# Fitting a minibinder to a loop on a tyrosine phosphatase

The starting design was a 73-residue, three-helix minibinder set against a loop-rich surface of a protein-tyrosine-phosphatase from Actinomycetes.

Target: MRIMTVCLGNICRSPAAEAVLNRKLAEAGLDDVEVTSAGTSGEHVGARPHHLTREVGGELGYQFPTVGVQLSTDLVDDADLILVMDEANLADARRLATTDEQRDRIHLMGEFASDADSAGVREVPDPYGCPRPQFEEMYRQIEDAADGVVAAIRDGRL

Starting design: GVNIERMTREEIERLTDEQLLELLRVIPKNIEKYRRRVREDPNDEDAQDYLAFYEESYADLREEYEERQRRRQ

Predicted starting complex, target first:
């Protein structure tokens, strides 16, 4: 199973989601699931994740072995599940899909948050340019949603 | 300054051949974009920083590509 996490620049939200999912999937014994990430923009292609993504994530025990890439039609075709962070990411990723089946694989990551059914599906806001507390909140949202993704995979709902 | 950082040597070495070739294909587009912005406004410090990032990144990636070609001979 191939999961791709997607945000705008692939330096904050999607590298964090990739790192969080890789750890939680390994902890759940789901070694057949591969997670990568991409951005809808090419502005940060070849870049490391943002320093606050790495600092906050590092304190939480995450590692960031990947580098910024731009989402493409080939990457959309290759993914079994695409998890986007906000509505703009969703629209951009769906424009790269060529079939309804591919579009149906693209979900807001917030759909898997523990309170999504009761409070509604929320976006993961872009923390770029914000101070450290917004990166800490990004991780809390992503970790909660990632638990939902792992549960859905274990239950055969994904 | 801008919030953009180059890959380390180790990160570049871990790229698949496919990833490496894709970066080498795409980064020149960004180099030309930021060369144009610097020409249009030489005092645009953000554009200068992006240009340096992409030129240096391309050089590092090109070196890794050439090293892989030598290993194949």

The binder's second and third helices met the target loop running from Gly42 to Ala47. Its N-terminal loop reached the target's His50 and Tyr128, while its Glu5 and Glu11 formed salt bridges with the target's Arg48. All structures and outcomes here are model predictions, untested by experiment. Each mutant was built from and compared with the working design, the best one up to that point.

## The second and third helices

Predicted affinity after Leu23Ala and Lys33Tyr stood below that of the starting design. The binder's Leu23 had rested on the target's Val45, and its Lys33 had paired with the target's Glu43. The mutant could not be placed reliably, and losing either the hydrophobic bulk or the charge may have been responsible.

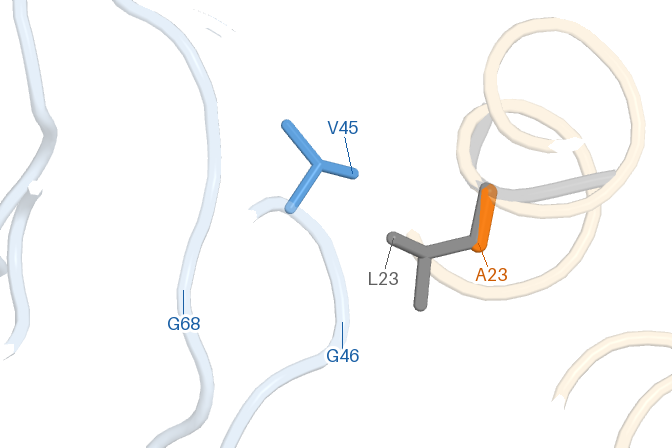
Leu23Ala, overlaid on the earlier pose near target Val45, Gly46 and Gly68, with the old side chain gray, the new one orange and target residues blue. These views use one predicted model apiece and draw its polar contacts as dashes; some don't hold up in repeat predictions, and the text doesn't count them.

With Tyr54Asp applied, binding was predicted to be roughly maintained. The tyrosine had hydrogen-bonded to the backbone of the target's Glu43, whereas aspartate only grazed target Val45. The binder's Tyr34 also lost its bond to Glu43, but its Val26 picked up Val45, perhaps compensating. The starting design stayed in place.

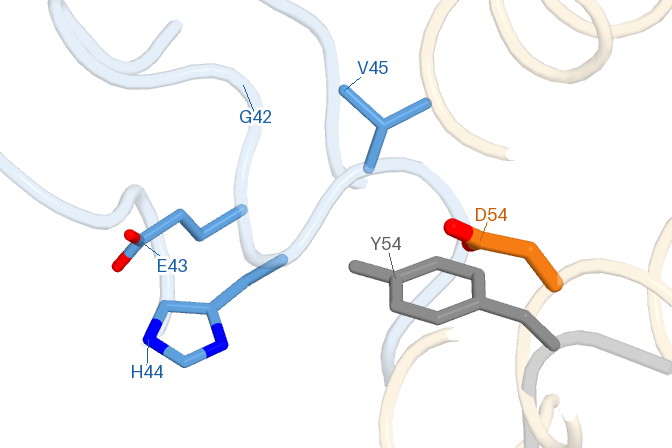
Tyr54Asp beside target Gly42, Glu43, His44 and Val45.

Leu61Phe was a predicted gain for binding. The leucine, in helix 3, had made no lasting contact, but phenylalanine lay against the target's Gly46, and the binder's Leu15 now met target Val67. Glycine leaves its backbone exposed, which plausibly suited a broad, flat ring. This mutant became the working design.

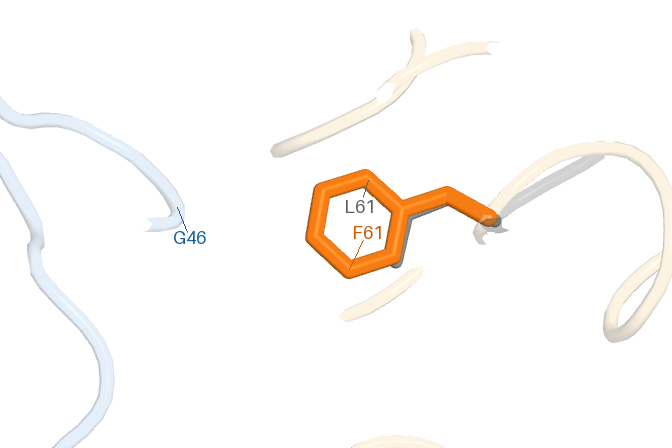
Leu61Phe with target Gly46.

## The N-terminal loop and binder position 54

With Asn3Gln and Tyr54Leu, the computed affinity fell sharply. The binder's Asn3 had leaned on the target's His50 and Tyr128, and a leucine side chain could not reproduce Tyr54's hydrogen bond. No dependable pose emerged, and since aspartate had given up that bond harmlessly, the size of the drop went unexplained.

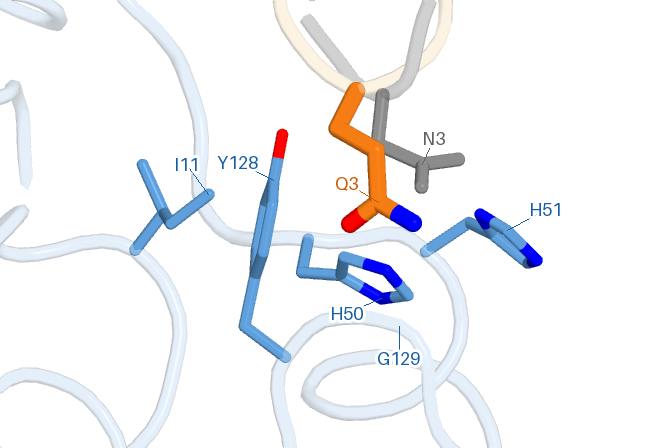
Asn3Gln near target Ile11, His50, His51, Tyr128 and Gly129.

Modelled affinity after Ile4Val and Met7Ile stood below that of the working design. The shorter Val4 kept the target's His44 but no longer reached its Ala47, and the binder's Asn3 slipped off target His50. Ile7 retained target Val67 and added Arg48, so the loop seemed to have traded contacts unfavorably.

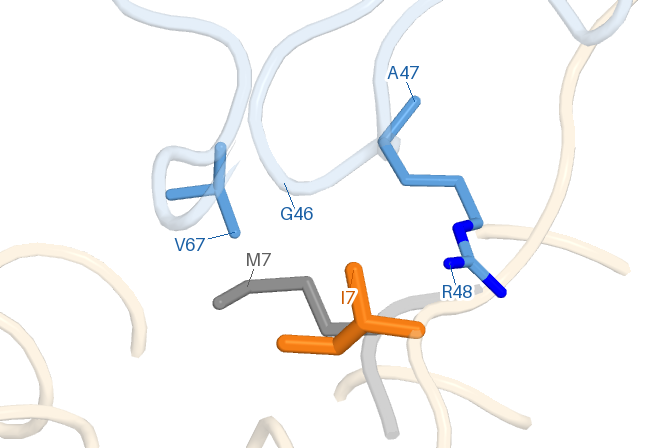
Met7Ile among target Gly46, Ala47, Arg48 and Val67.

With Glu5Ser, Glu11Leu and Tyr54His applied, binding was expected to be reduced. The binder shifted to a different pose, with its Leu11 against target Pro65, Thr66 and Val67, its His54 against target Gly46 and Ala47, and its Ser5 disengaged. Removing the glutamates' salt bridges to the target's Arg48 and Arg54 had probably released an anchor.

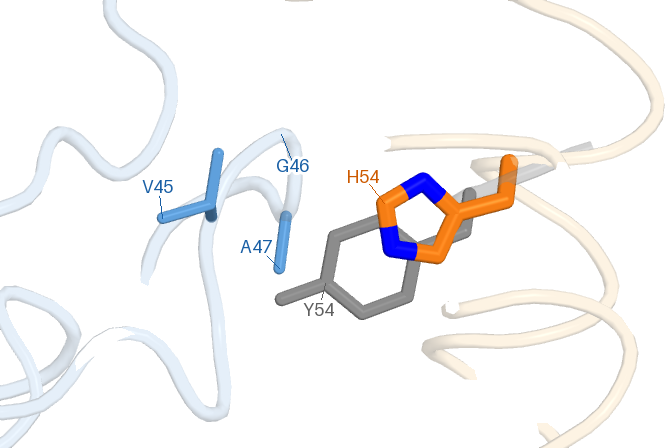
Tyr54His near target Val45, Gly46 and Ala47, with the old binder overlaid on the new pose.

Asn3Gly with Tyr54His was a computed gain for binding. This time the histidine preserved the hydrogen bond to the backbone of target Glu43. Gly3 only brushed the target's Tyr128, but the binder's Val2 formed a backbone hydrogen bond to it, perhaps helped by glycine's flexibility. The binder's Tyr50 also settled on target His44, while its Ile4 left target Ala47. Both replacements were carried forward.

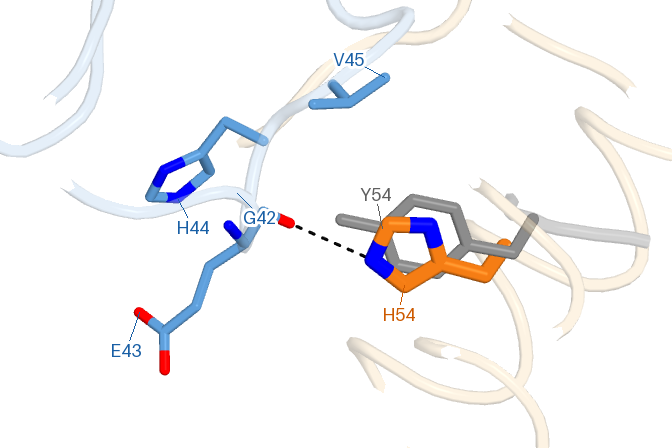
Tyr54His alongside target Gly42, Glu43, His44 and Val45.

With Asn30Gln and His54Lys, the predicted affinity fell. Gln30, in helix 2, kept asparagine's bond to the backbone of target Gly42. Lys54 extended histidine's backbone bonding from target Glu43 to Gly42 and Val45, though the binder's Leu23 lost hold of Val45. Extra hydrogen bonds may not have repaid the cost of pinning down a flexible, charged side chain.

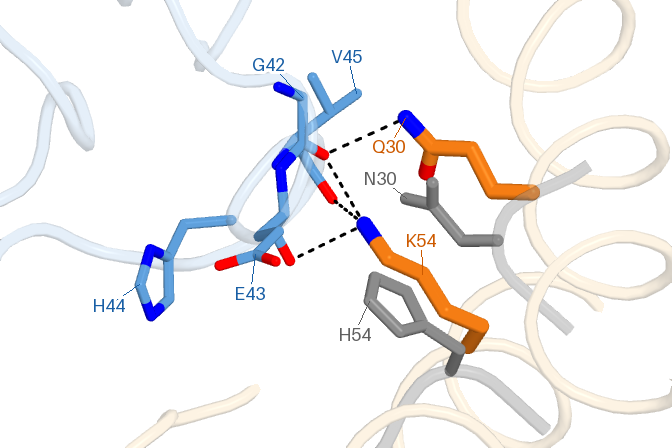
His54Lys and Asn30Gln facing target Gly42, Glu43, His44 and Val45.

## Around the target's Glu43, His44 and His51

Computed affinity after Ile4Pro and Tyr34Phe stood above that of the working design. Proline sat on target His44 as isoleucine had, and Phe34 exchanged a hydrogen bond to target Glu43 for packing against it. The binder's Glu5 gave up its salt bridge to target Arg48 but gained packing and hydrogen bonds with target His51. Proline may have stiffened the loop in that arrangement, although neither replacement was tried alone here. Both were kept.

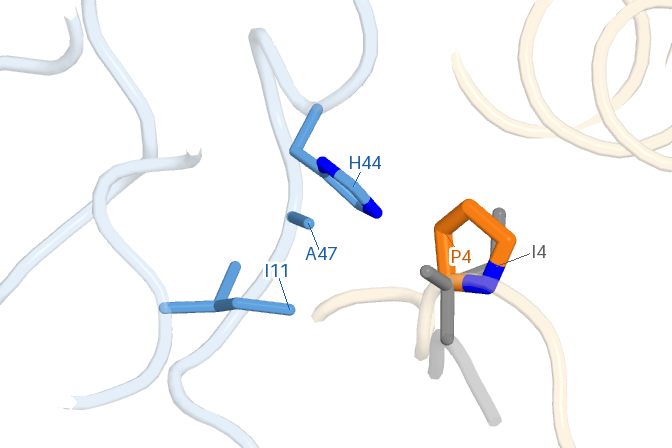
Ile4Pro near target Ile11, His44 and Ala47.

With Tyr50Leu applied, modelled binding was about maintained. This helix 3 tyrosine had covered the target's Glu43 and His44 and hydrogen-bonded to the latter, while leucine hardly reached Glu43. The binder's Lys33 lost its salt bridge too. The contacts did not explain why this cost so little, and Tyr50 was retained.

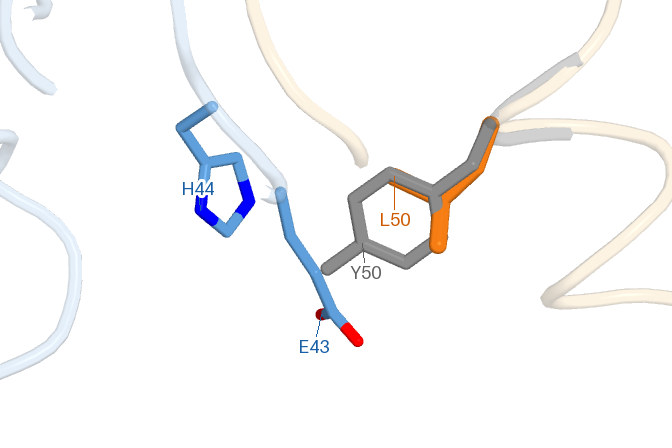
Tyr50Leu next to target Glu43 and His44.

Val2Ser with Glu5Tyr was a predicted loss for binding. Ser2 lacked valine's backbone bond to target Tyr128. Tyr5 kept the backbone pairing with target Arg48 and lay against target Ile11, His44 and His50, but lost the bonds to target His51 and Arg54. The binder's Pro4 was also dislodged from His44. An uncharged ring seemed a poor substitute for a carboxylate there.

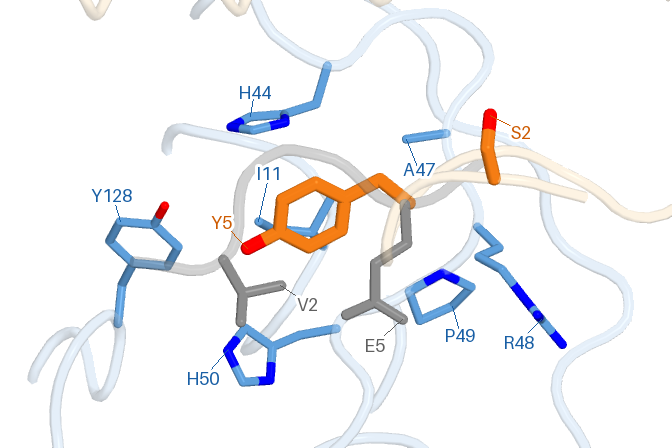
Glu5Tyr and Val2Ser with target Ile11, His44, Ala47, Arg48, Pro49, His50 and Tyr128.

With Gly3Arg, Phe34Tyr and Val38Leu, the expected affinity fell. Binder positions 3 and 38 made no stable contact before or after, and the restored Tyr34 only skimmed target Glu43, where phenylalanine had packed. The binder's Glu5 left target His51 and resumed its salt bridge to Arg48, suggesting that replacements could matter indirectly, by repositioning the loop.

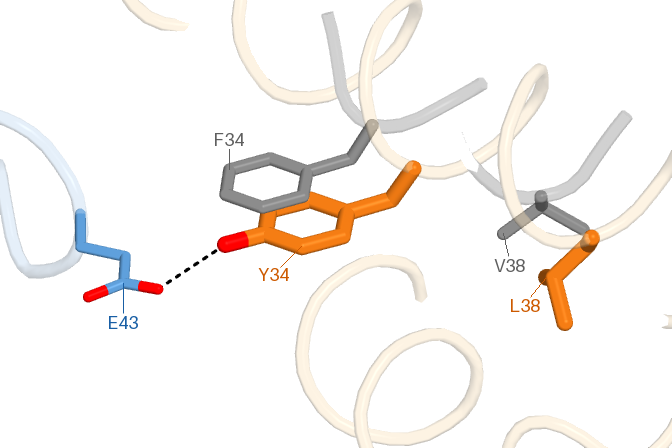
Phe34Tyr and Val38Leu, shown with target Glu43.

## Along the target's Gly46 and Ala47

Predicted affinity after Val2Thr, Glu5Gln and Phe53Ile stood far below that of the working design. Glutamine removed the charge that had paired with target Arg54, isoleucine removed the ring lying on target Ala47, and threonine altered the residue bonded to target Tyr128. With no trustworthy pose, their separate roles remained unclear.

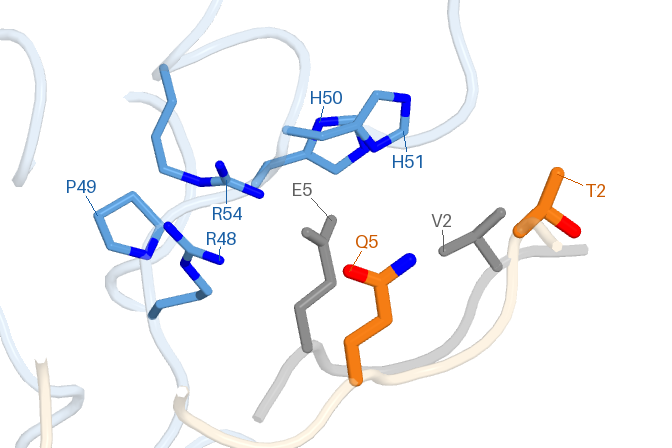
Glu5Gln and Val2Thr, overlaid on the earlier pose near target Arg48, Pro49, His50, His51 and Arg54.

With Lys33Arg and Phe53Thr applied, computed binding was greatly reduced. Despite its charge, Arg33 abandoned target Glu43 and merely grazed target Gln70. Thr53 lost target Ala47, and the binder's Tyr50 came off target His44. Both mutants lacking Phe53 had now fared very poorly, hinting that its ring supported this side of the interface.

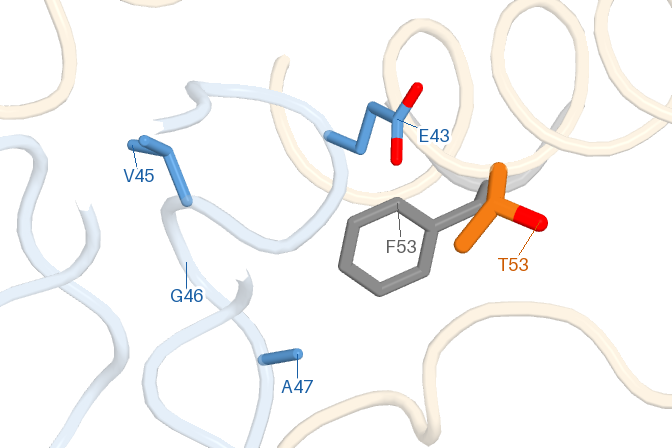
Phe53Thr opposite target Glu43, Val45, Gly46 and Ala47.

Ile12Thr, Asn30Gln and Ser57Thr together were a modelled gain for binding. Binder position 12 stayed clear of the target, and Gln30 packed against target Gly42 in place of asparagine's hydrogen bond. Thr57 reached target Gly46, which serine had not, possibly through its extra methyl group. Asn30Gln had also appeared in a poorer mutant, so its value was uncertain. All three were adopted.

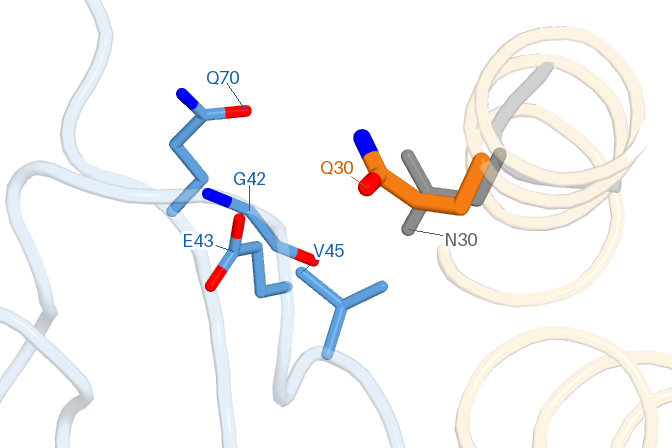
Asn30Gln near target Gly42, Glu43, Val45 and Gln70.

With Pro4Ile and Met7Leu, the predicted affinity stayed about where it was. Ile4 added target Ala47 to proline's contact with His44, and Leu7 added target Ala47 and Arg48 to methionine's contact with Val67. Meanwhile the binder's Glu5 traded its bonds to target His51 for the Arg48 salt bridge. The changes apparently cancelled, and neither replacement was kept.

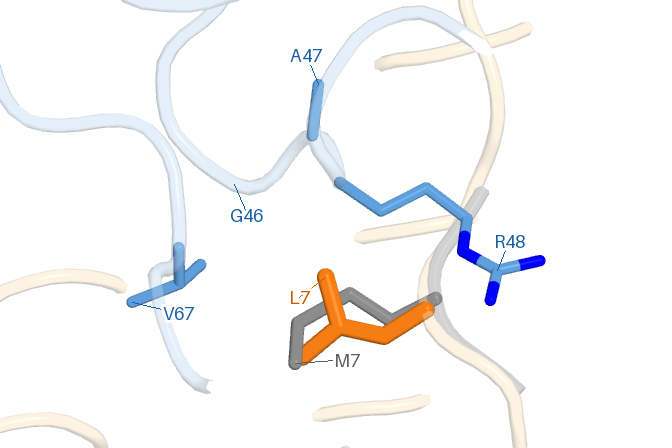
Met7Leu beside target Gly46, Ala47, Arg48 and Val67.

## The interface as a whole

The best design carried Asn3Gly, Ile4Pro, Ile12Thr, Asn30Gln, Tyr34Phe, Tyr54His, Ser57Thr and Leu61Phe. Its interface was confidently modelled, and it was predicted to bind far better than the start.

Final design: GVGPERMTREETERLTDEQLLELLRVIPKQIEKFRRRVREDPNDEDAQDYLAFHEETYADFREEYEERQRRRQ

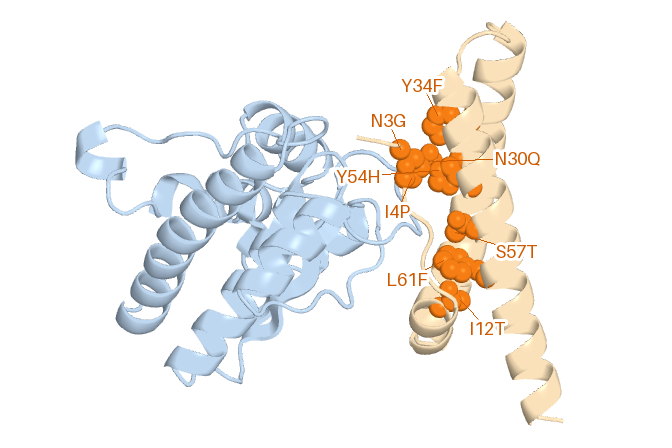
The final complex, with the target pale blue, the binder pale orange and side chains that differ from the start as orange spheres.

The predictions favored close packing over the small residues of the target loop, with the binder's Phe53 on Ala47 and its Thr57 and Phe61 on Gly46. Phe61 was the only improvement traced to a single replacement. They also favored glutamate at binder position 5, within reach of the target's Arg48, His51 and Arg54, preceded by glycine and proline, although isoleucine at position 4 did as well alongside Leu7.

Around the target's Glu43, the preferred arrangement had the binder's Lys33 and Arg37 supplying positive charge, Phe34 packing and His54 bonding to the backbone. Hydrophobic binder residues at 7, 15 and 23 covered target Val67, while position 50 tolerated either tyrosine or leucine.

The changes to avoid were neutralizing the binder's Glu5, shrinking its Phe53 and replacing its Lys33, though each was seen only in combination with others. Extra hydrogen bonds alone were no assurance of better predicted binding.